Scientist: The target is a metallophosphoesterase from Deinococci, possibly a single domain of it.

Target sequence: MASPLRIVALGDVHGQWARVWAALRAAGAADATCEPTPAVRRGGLQVVLSGDLVHYKDAESYALAAGTERFDASDPKHLRRAARTQIRELHRFKAYAERSAGHVRVILGNHDEAVITGRYVLGTRGGLEHREFCPEVGGLPLPDELAAWFATFPRTLALADVHFAHAGPLPGMSHYDDFFYGDPDTKRWWRDKPELARQTGHRFGVYGHTVMPKGVHVDREHGFAMVDALAAREFLVLEVTGGTLEPNVVRF

Starting minibinder sequence: MSKNEKLAEKLKKEFEKLLKEYEKELEKNKGKKVSSKEYEIQKKKQSQFQEILEALKKGGFYDLAKELLDILIDVTEKNPKNKLVIIV

This is the structural model for those sequences.
């Protein structure tokens, strides 16, 4: 009888590192000192992040990261502080991943790609523009070491016949075309065309990008989960035993 | 050509016209500091491009929309303070 495999899937990070560490501890993937546990190092426990490690989602998170009461995106001091906070947390997680014997993986998200290519800026409909990594307007460049690390993130991953991608099951939905990440079809497929998840050829799919404000969404009928739910303090655990796969939502 | 193909050609020509105007404006302002007012004007112009690209995509002309987007990125990349902002 083969040993069970557990896959922990964490949603889009967006600078929510305290929640990432709390989730990893709750999953038994990290200890109190941010070190990988024996389960991770041995490979019985695997960790996959759906990407988007950078860019806070709201002004309050930027203000906290910049150490200010109110974030001013036109102030280079605020941009650099927000960048430095993210850089520090990225180095910490990178070190954890490097000590995990290859059992911690990150899927490339559209925010990660925008930062390492540097050809355009992402923004929210509320007018928040993610310029902290744009040196030309007073931000800091993402350090070369971190940019090289981001460049290693796969766009898709198959693990234990589970498909992982940032946005969705089809190549057009997991592609990193700068224009199509904001496409309503890319964000609404999970409700409007959930049958697309059956077209990957894998027994289950795990996708981020679309915010899940009520927590991780599991669609057992169509065999997938939407995991962009760190803000709701939930993550996914896949239990793989003797040819069975059981998705479990964990509140933390 | 079909009705949809005629619409795509019209949208492409509109995009190209706006792009030529935008390129001239970017060249005039090359190296200059961007004011808050100029920033808002540039965001409105970029929104016009994105509306055309969305219409092409909804019409099924994904390859053309991608080609035009790549050209727009190339143009805005040459003026780092005026990089394209993509709403996500």
């Amino acid at each position: 009888m083969a040993s069970p495999l557990r896959i922990v899937a964490l949603g889009d990070v967006h600078g929510q590192w305290a929640r990432v560490w709390a989730a990893l501890r709750a999953a038994g993937a990290a200890d109190a000192t941010c070190e990988p546990t024996p389960a991770v190092r041995r490979g019985g426990l695997q960790v996959v992040l759906s990407g988007d490690l950078v860019h806070y989602k709201d002004a309050e998170s930027y203000a906290l990261a910049a150490g200010t009461e109110r974030f001013d995106a036109s102030d280079p001091k605020h941009l650099r502080r927000a960048a430095r906070t993210q850089i520090r947390e990225l180095h910490r997680f990178k070190a954890y991943a490097e000590r995990s014997a290859g059992h911690v993986r990150v899927i490339l998200g559209n925010h990660d790609e925008a930062v390492i290519t540097g050809r355009y800026v992402l923004g929210t409909r509320g007018g928040l523009e993610h310029r902290e990594f744009c040196p030309e307007v007073g931000g800091l460049p993402l350090p070369d070491e971190l940019a090289a690390w981001f460049a290693t993130f796969p766009r898709t991953l198959a693990l234990a016949d589970v498909h992982f991608a940032h946005a969705g099951p089809l190549p057009g939905m997991s592609h990193y075309d700068d224009f199509f990440y904001g496409d309503p079809d890319t964000k609404r497929w999970w409700r409007d065309k959930p049958e697309l998840a059956r077209q990957t050829g894998h027994r289950f799919g795990v996708y981020g990008h679309t915010v899940m404000p009520k927590g991780v969404h599991v669609d057992r009928e169509h065999g997938f989960a939407m995991v962009d739910a760190l803000a709701a303090r939930e993550f996914l655990v896949l239990e793989v035993t003797g040819g069975t796969l059981e998705p479990n939502v964990v509140r933390f | 050509m079909s009705k949809n193909e005629k619409l795509a050609e019209k949208l492409k020509k509109e995009f190209e016209k706006l792009l030529k105007e935008y390129e001239k404006e970017l060249e005039k302002n090359k190296g200059k500091k961007v004011s808050s007012k100029e920033y808002e004007i540039q965001k409105k112009k970029q929104s016009q491009f994105q509306e055309i690209l969305e219409a092409l995509k909804k019409g099924g002309f994904y390859d053309l929309a991608k080609e035009l987007l790549d050209i727009l990125i190339d143009v805005t990349e040459k003026n780092p303070k005026n990089k394209l902002v993509i709403i996500v």

Colleague: Every structure and outcome here is a prediction, and none comes from measurement.

Scientist: What does K43N+I73A+E77A do to the binder?

Colleague: Predicted affinity falls sharply. In the starting binder, Lys43 forms a salt bridge with target Glu129, while Ile73 and Glu77 lie against target Arg119, the glutamate also pairing with its charge. The variant has no reliable placement on the target. Losing both charge pairing and packing is a plausible cause, but the substitutions cannot be judged separately. The start remains the working design.

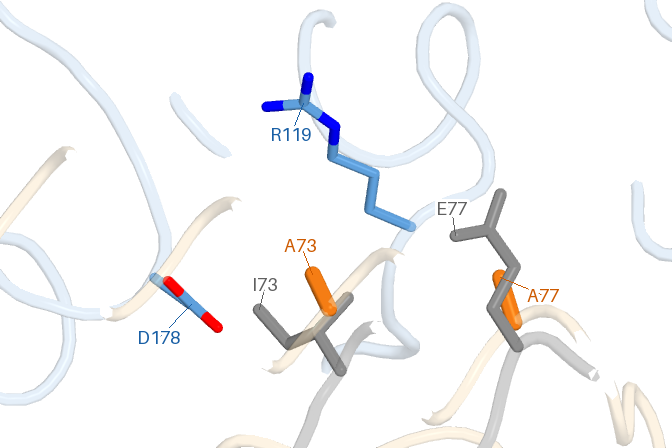
I73A+E77A near target Arg119 and Asp178, with old side chains in gray, new ones in orange and target residues in blue. The close-ups each come from a single predicted structure, whose polar contacts are dashed; a bond that most other predictions lack is treated as absent in the text.

Scientist: How about I87E, in the binder's strand?

Colleague: The calculation disfavors it, so it is dropped. Ile87 rests against target Gly123, Thr124 and Arg125, whereas glutamate only grazes them, and binder Val85 loses its contact with target Val121. An acid near an arginine might look attractive, but close packing seems to matter more here.

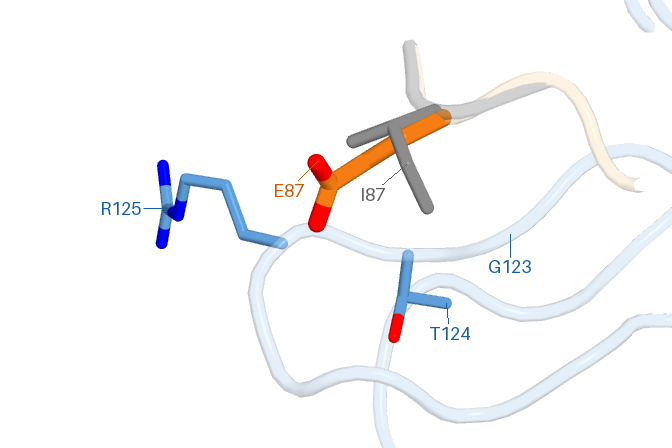
I87E beside target Gly123, Thr124 and Arg125.

Scientist: What happens with K57R+V85A+V88I?

Colleague: This is expected to be a much weaker binder, and it is set aside. Binder Lys57 originally lies on target Phe179 and Phe180, and binder Val85 on target Val121 and Glu129. The binder's terminal Val88 meets target Leu122 and pairs its backbone with target Gly123. The new contacts are too uncertain to read. Each substitution looks chemically mild, yet together they may spoil a close fit.

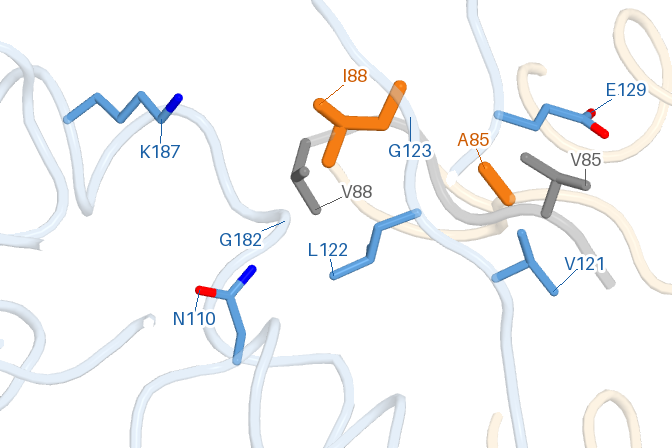
V85A+V88I with target Val121, Leu122, Gly123 and Glu129.

Scientist: And L53A+K83W+V88F?

Colleague: It is strongly disfavored, leaving the working design unchanged. Binder Leu53 has no persistent target contact, but Lys83 hydrogen-bonds to the backbone of target Gly118, leans on target Val121 and pairs with target Glu136. Tryptophan cannot supply that charge, and phenylalanine may crowd the binder's end. Both ideas are inferences, since no dependable complex emerges.

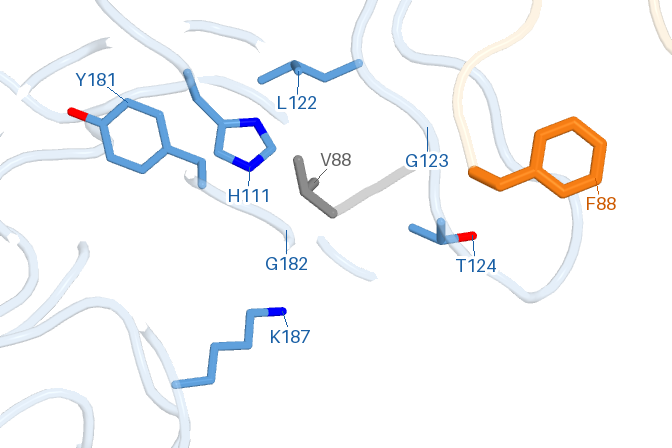
V88F overlaid on the earlier design's pose, near target Leu122, Gly123, Gly182 and Lys187.

Scientist: Where does K81R+L84K+V85P lead?

Colleague: To a large fall in predicted affinity, so it is discarded. Binder Lys81 only brushes target Glu136 and Val137, but binder Leu84 pairs backbones with target Val121, and Val85 begins the binder's strand. Proline restricts the backbone and lacks an amide hydrogen, so it could distort this segment. With no trustworthy placement and other substitutions present, that remains a guess.

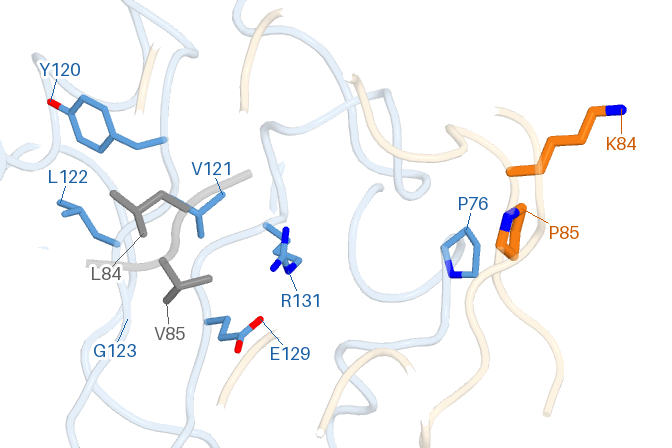
L84K+V85P overlaid on the earlier design's pose, beside target Tyr120, Val121 and Glu129.

Scientist: What comes of K83L+L84W+I87Y?

Colleague: The calculation heavily disfavors it, and it is not kept. Leucine cannot reproduce the salt bridge from binder Lys83 to target Glu136. Large rings also replace binder Leu84, at target Val121, and binder Ile87, along target Gly123 to Arg125. Lost charge or added bulk could be responsible, but the modelled arrangement is too uncertain to tell.

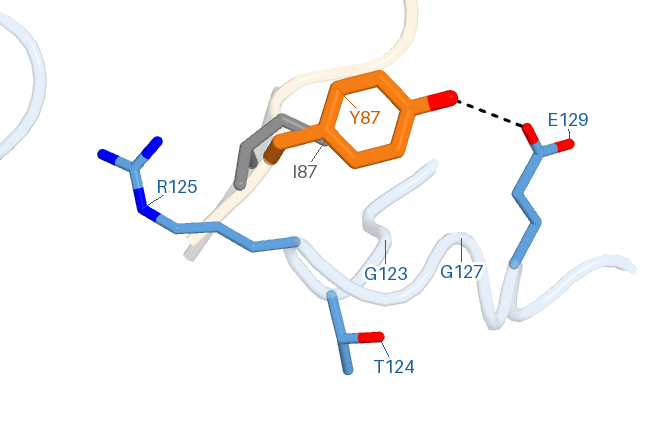
I87Y near target Gly123, Thr124, Arg125 and Glu129.

Scientist: What about I87D alone?

Colleague: Predicted affinity falls, so isoleucine stays. Its packing along target Gly123, Thr124 and Arg125 gives way to glancing contact with target Gly123 and Gly182. Binder Lys83 gains contact with target Tyr120, but binder Val85 again loses target Val121. Both acids fare poorly here, suggesting that a carboxylate is a poor replacement for the branched hydrocarbon.

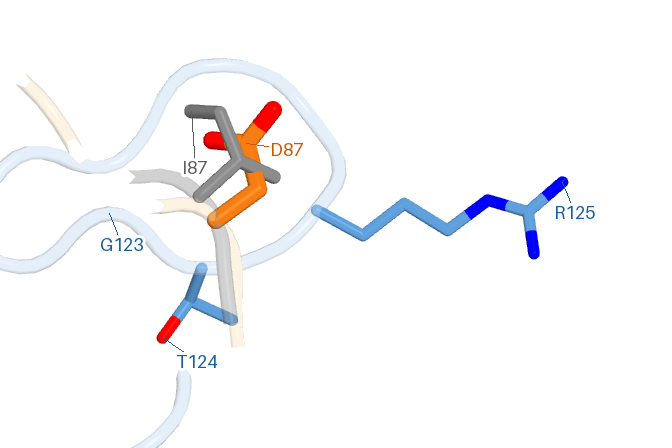
I87D beside target Gly123, Thr124 and Arg125.

Scientist: How does D74T+E77I+V88T fare?

Colleague: A weaker binder is expected, and the start is retained. Binder Asp74 and Glu77 both form salt bridges with target Arg119; Thr74 has no lasting contact, and Ile77 hardly reaches it. Binder Asp70 takes up a bridge to that arginine instead. Binder Thr88 keeps valine's contacts and adds a backbone hydrogen bond to target Lys187. Losing the acids is the likelier cost, though this step does not isolate it.

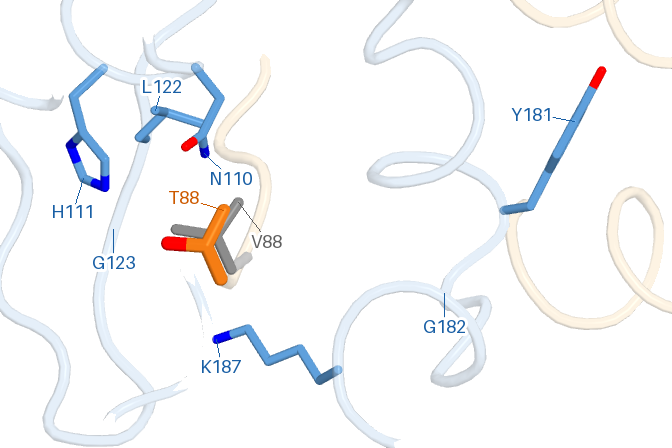
V88T among target Leu122, Gly123, Gly182 and Lys187.

Scientist: What does E54Y do, in the binder's second helix?

Colleague: Predicted affinity rises, and this becomes the working design. Glu54 simply rests on target Phe179. Tyrosine spreads across target Phe179, Phe180, Gly182, Asp183 and Pro184, and hydrogen-bonds to the backbones of Phe179 and Asp183. A ring with a polar tip appears well suited to this mix of nonpolar surface and exposed backbone. Among other shifts, binder Lys57 gains a hydrogen bond to target Thr186, while binder Lys43 loses its bridge to target Glu129.

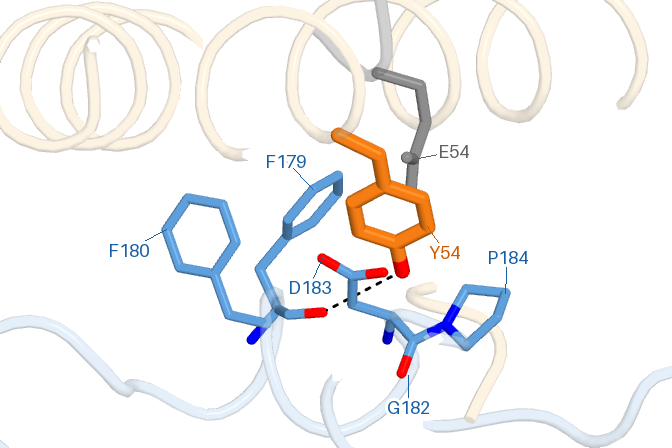
E54Y with target Phe179, Phe180, Gly182, Asp183 and Pro184.

Scientist: On that background, what about Q50L+L69Y+P80H?

Colleague: It is disfavored by the calculation and left behind. Binder Gln50 touches target Phe179 and binder Pro80 touches target Glu136, but neither replacement holds a contact. Binder Tyr69 stays on target Phe179, like the leucine, and adds a hydrogen bond to target Asp178. Meanwhile, binder Tyr54 and Lys57 both come off target Phe180. The losses apparently outweigh the gains.

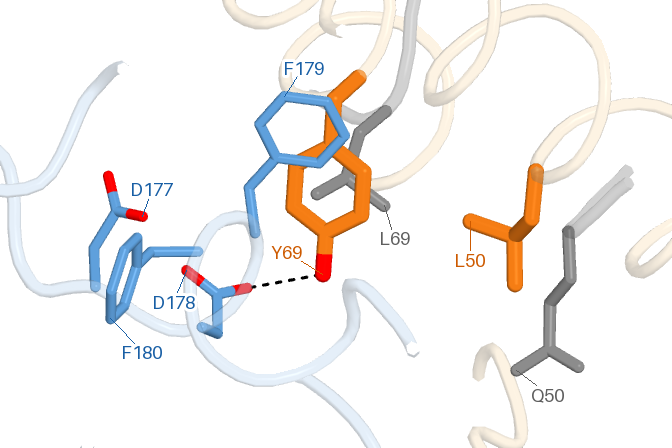
Q50L+L69Y near target Asp178, Phe179 and Phe180.

Scientist: And K57H?

Colleague: Predicted affinity is essentially unchanged, so lysine stays. Lys57 lies on target Phe180, pairs with target Asp183 and hydrogen-bonds to target Thr186. Histidine instead sits against target Met173 and Phe180, and binder Tyr54 loses its hydrogen bonds to the target backbone. Binder Lys58 takes over the bridge to Asp183, which may help compensate.

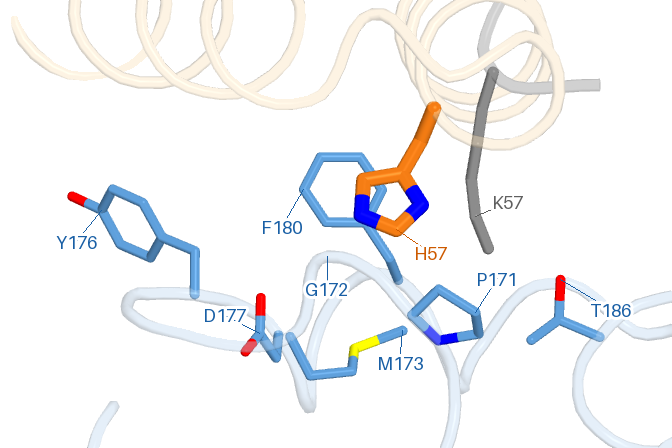
K57H with target Met173, Phe180 and Thr186.

Scientist: What is the effect of Y62I, in the third helix?

Colleague: The calculation has no real preference, and tyrosine is retained. Tyr62 only skims target Tyr176, while isoleucine settles against it. That closer contact brings no evident benefit, so this position may tolerate different side chains.

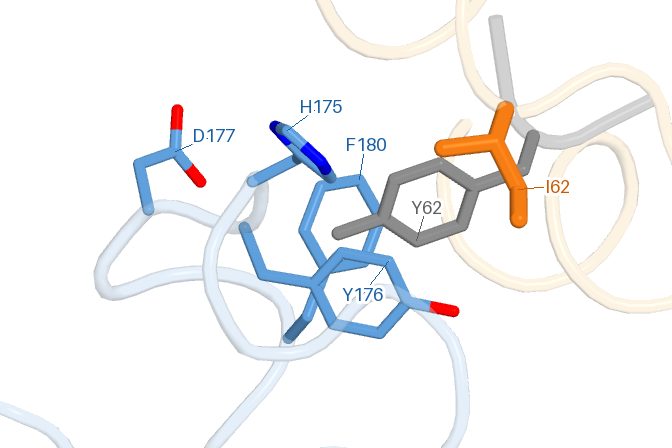
Y62I near target His175, Tyr176 and Phe180.

Scientist: How does L53T+D70Q+E77D turn out?

Colleague: It is expected to be a stronger binder, and all three substitutions join Tyr54 in the working design. Binder Asp70 sits near the like charge of target Asp177; neutral glutamine removes that pairing and lightly touches target Arg119. Binder Asp77 keeps the salt bridge to Arg119 without glutamate's packing. Binder Leu53 lies on target Phe179, whereas threonine just grazes target Phe180. Binder Tyr62 and Lys66 also gain contact with target Gly172 and Phe180, respectively. Relief of repulsion is a reasonable explanation, but no single substitution can take the credit.

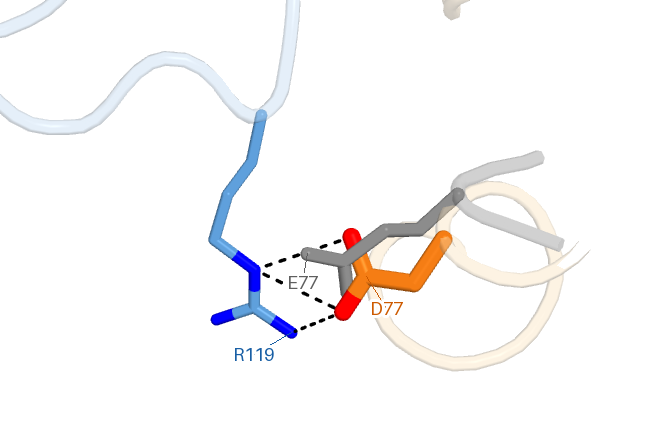
E77D beside target Arg119.

Scientist: What follows from K43N+D77V+V88Y?

Colleague: Predicted affinity falls steeply, so none is adopted. In the working design, Lys43 again pairs with target Glu129, and Asp77 with target Arg119. Both charges disappear. Tyrosine may also be too large where binder Val88 fits against target Leu122 and Gly182, although there is no credible bound structure to confirm this.

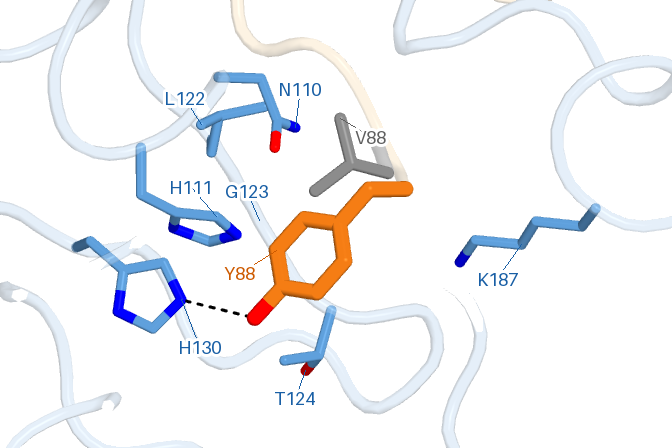
V88Y near target Leu122, Gly123 and Lys187.

Scientist: What about K81Y, in the loop before the strand?

Colleague: The calculation disfavors it, and lysine remains. Lys81 makes only faint contact with target Glu136 and Val137, while tyrosine rests on Val137. Binder Asp77 gains packing against target Arg119, but binder Tyr54 loses its hydrogen bond to the backbone of target Asp183. These mixed changes do not clearly explain the result.

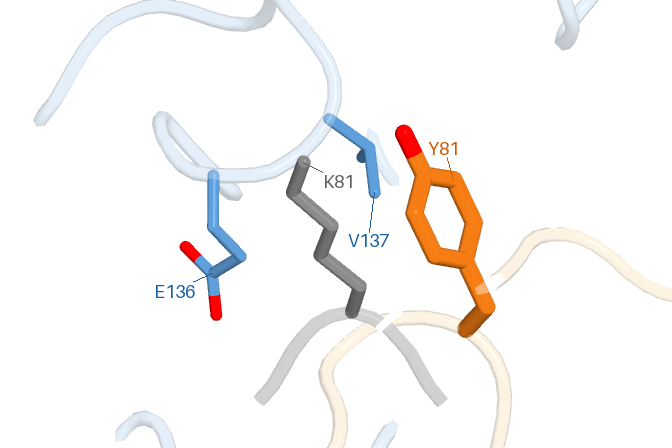
K81Y beside target Glu136 and Val137.

Scientist: And K66P+L69A+K81R?

Colleague: That is expected to bind more weakly and is not carried forward. Binder Lys66 and Leu69 both cover target Phe180. Proline retains only target Asp177, alanine meets target Asp177 and Phe179, and binder Arg81 holds no stable contact. Despite some new packing elsewhere, leaving Phe180 or straining the helix with proline could account for the decline.

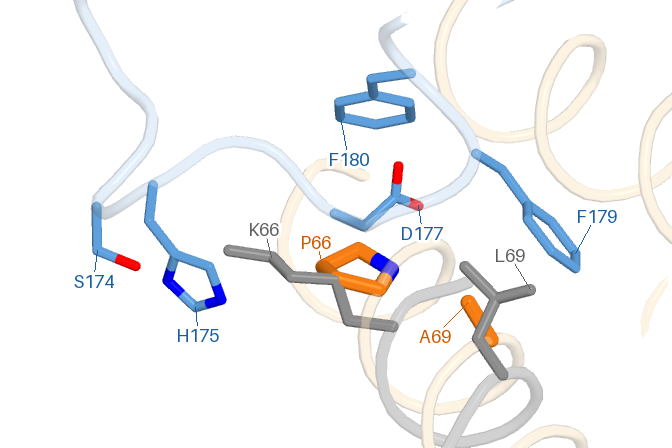
K66P+L69A near target Asp177, Phe179 and Phe180.

Scientist: Which design comes out best overall?

Colleague: The one carrying L53T+E54Y+D70Q+E77D, whose predicted affinity is far above that of the start.

Its sequence: MSKNEKLAEKLKKEFEKLLKEYEKELEKNKGKKVSSKEYEIQKKKQSQFQEITYALKKGGFYDLAKELLQILIDVTDKNPKNKLVIIV

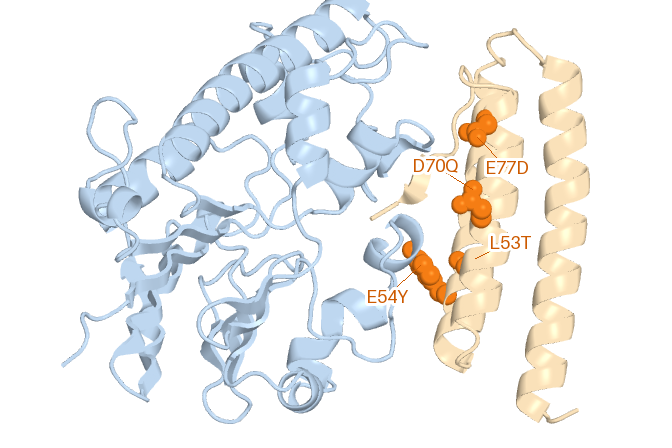
The final complex, with the target in pale blue, the binder in pale orange and the side chains of L53T+E54Y+D70Q+E77D as orange spheres.

Scientist: What does this target want from a binder?

Colleague: The predictions favor an extended segment, binder positions 84 to 88, that pairs its backbone with target Val121 and Gly123. It carries branched nonpolar side chains, with isoleucine preferred to either acid at 87. Just before it, binder Lys83 supplies a positive charge for target Glu136, as binder Lys43 does for target Glu129.

They also favor covering target Phe179 and Phe180. Tyrosine at binder position 54 is the clearest single gain, combining packing with hydrogen bonds, and binder Lys66 and Leu69 add hydrocarbon surface nearby. Target Arg119 is met by acids at binder positions 74 and 77, while a neutral residue at 70 may avoid repulsion from target Asp177. Binder positions 57 and 62 allow at least some variation.

The calculations argue against tyrosine at binder position 81. Less certainly, because the evidence comes from combined substitutions, they discourage removing the acids facing target Arg119, putting large rings at binder position 88, and placing proline in the binder's strand or third helix.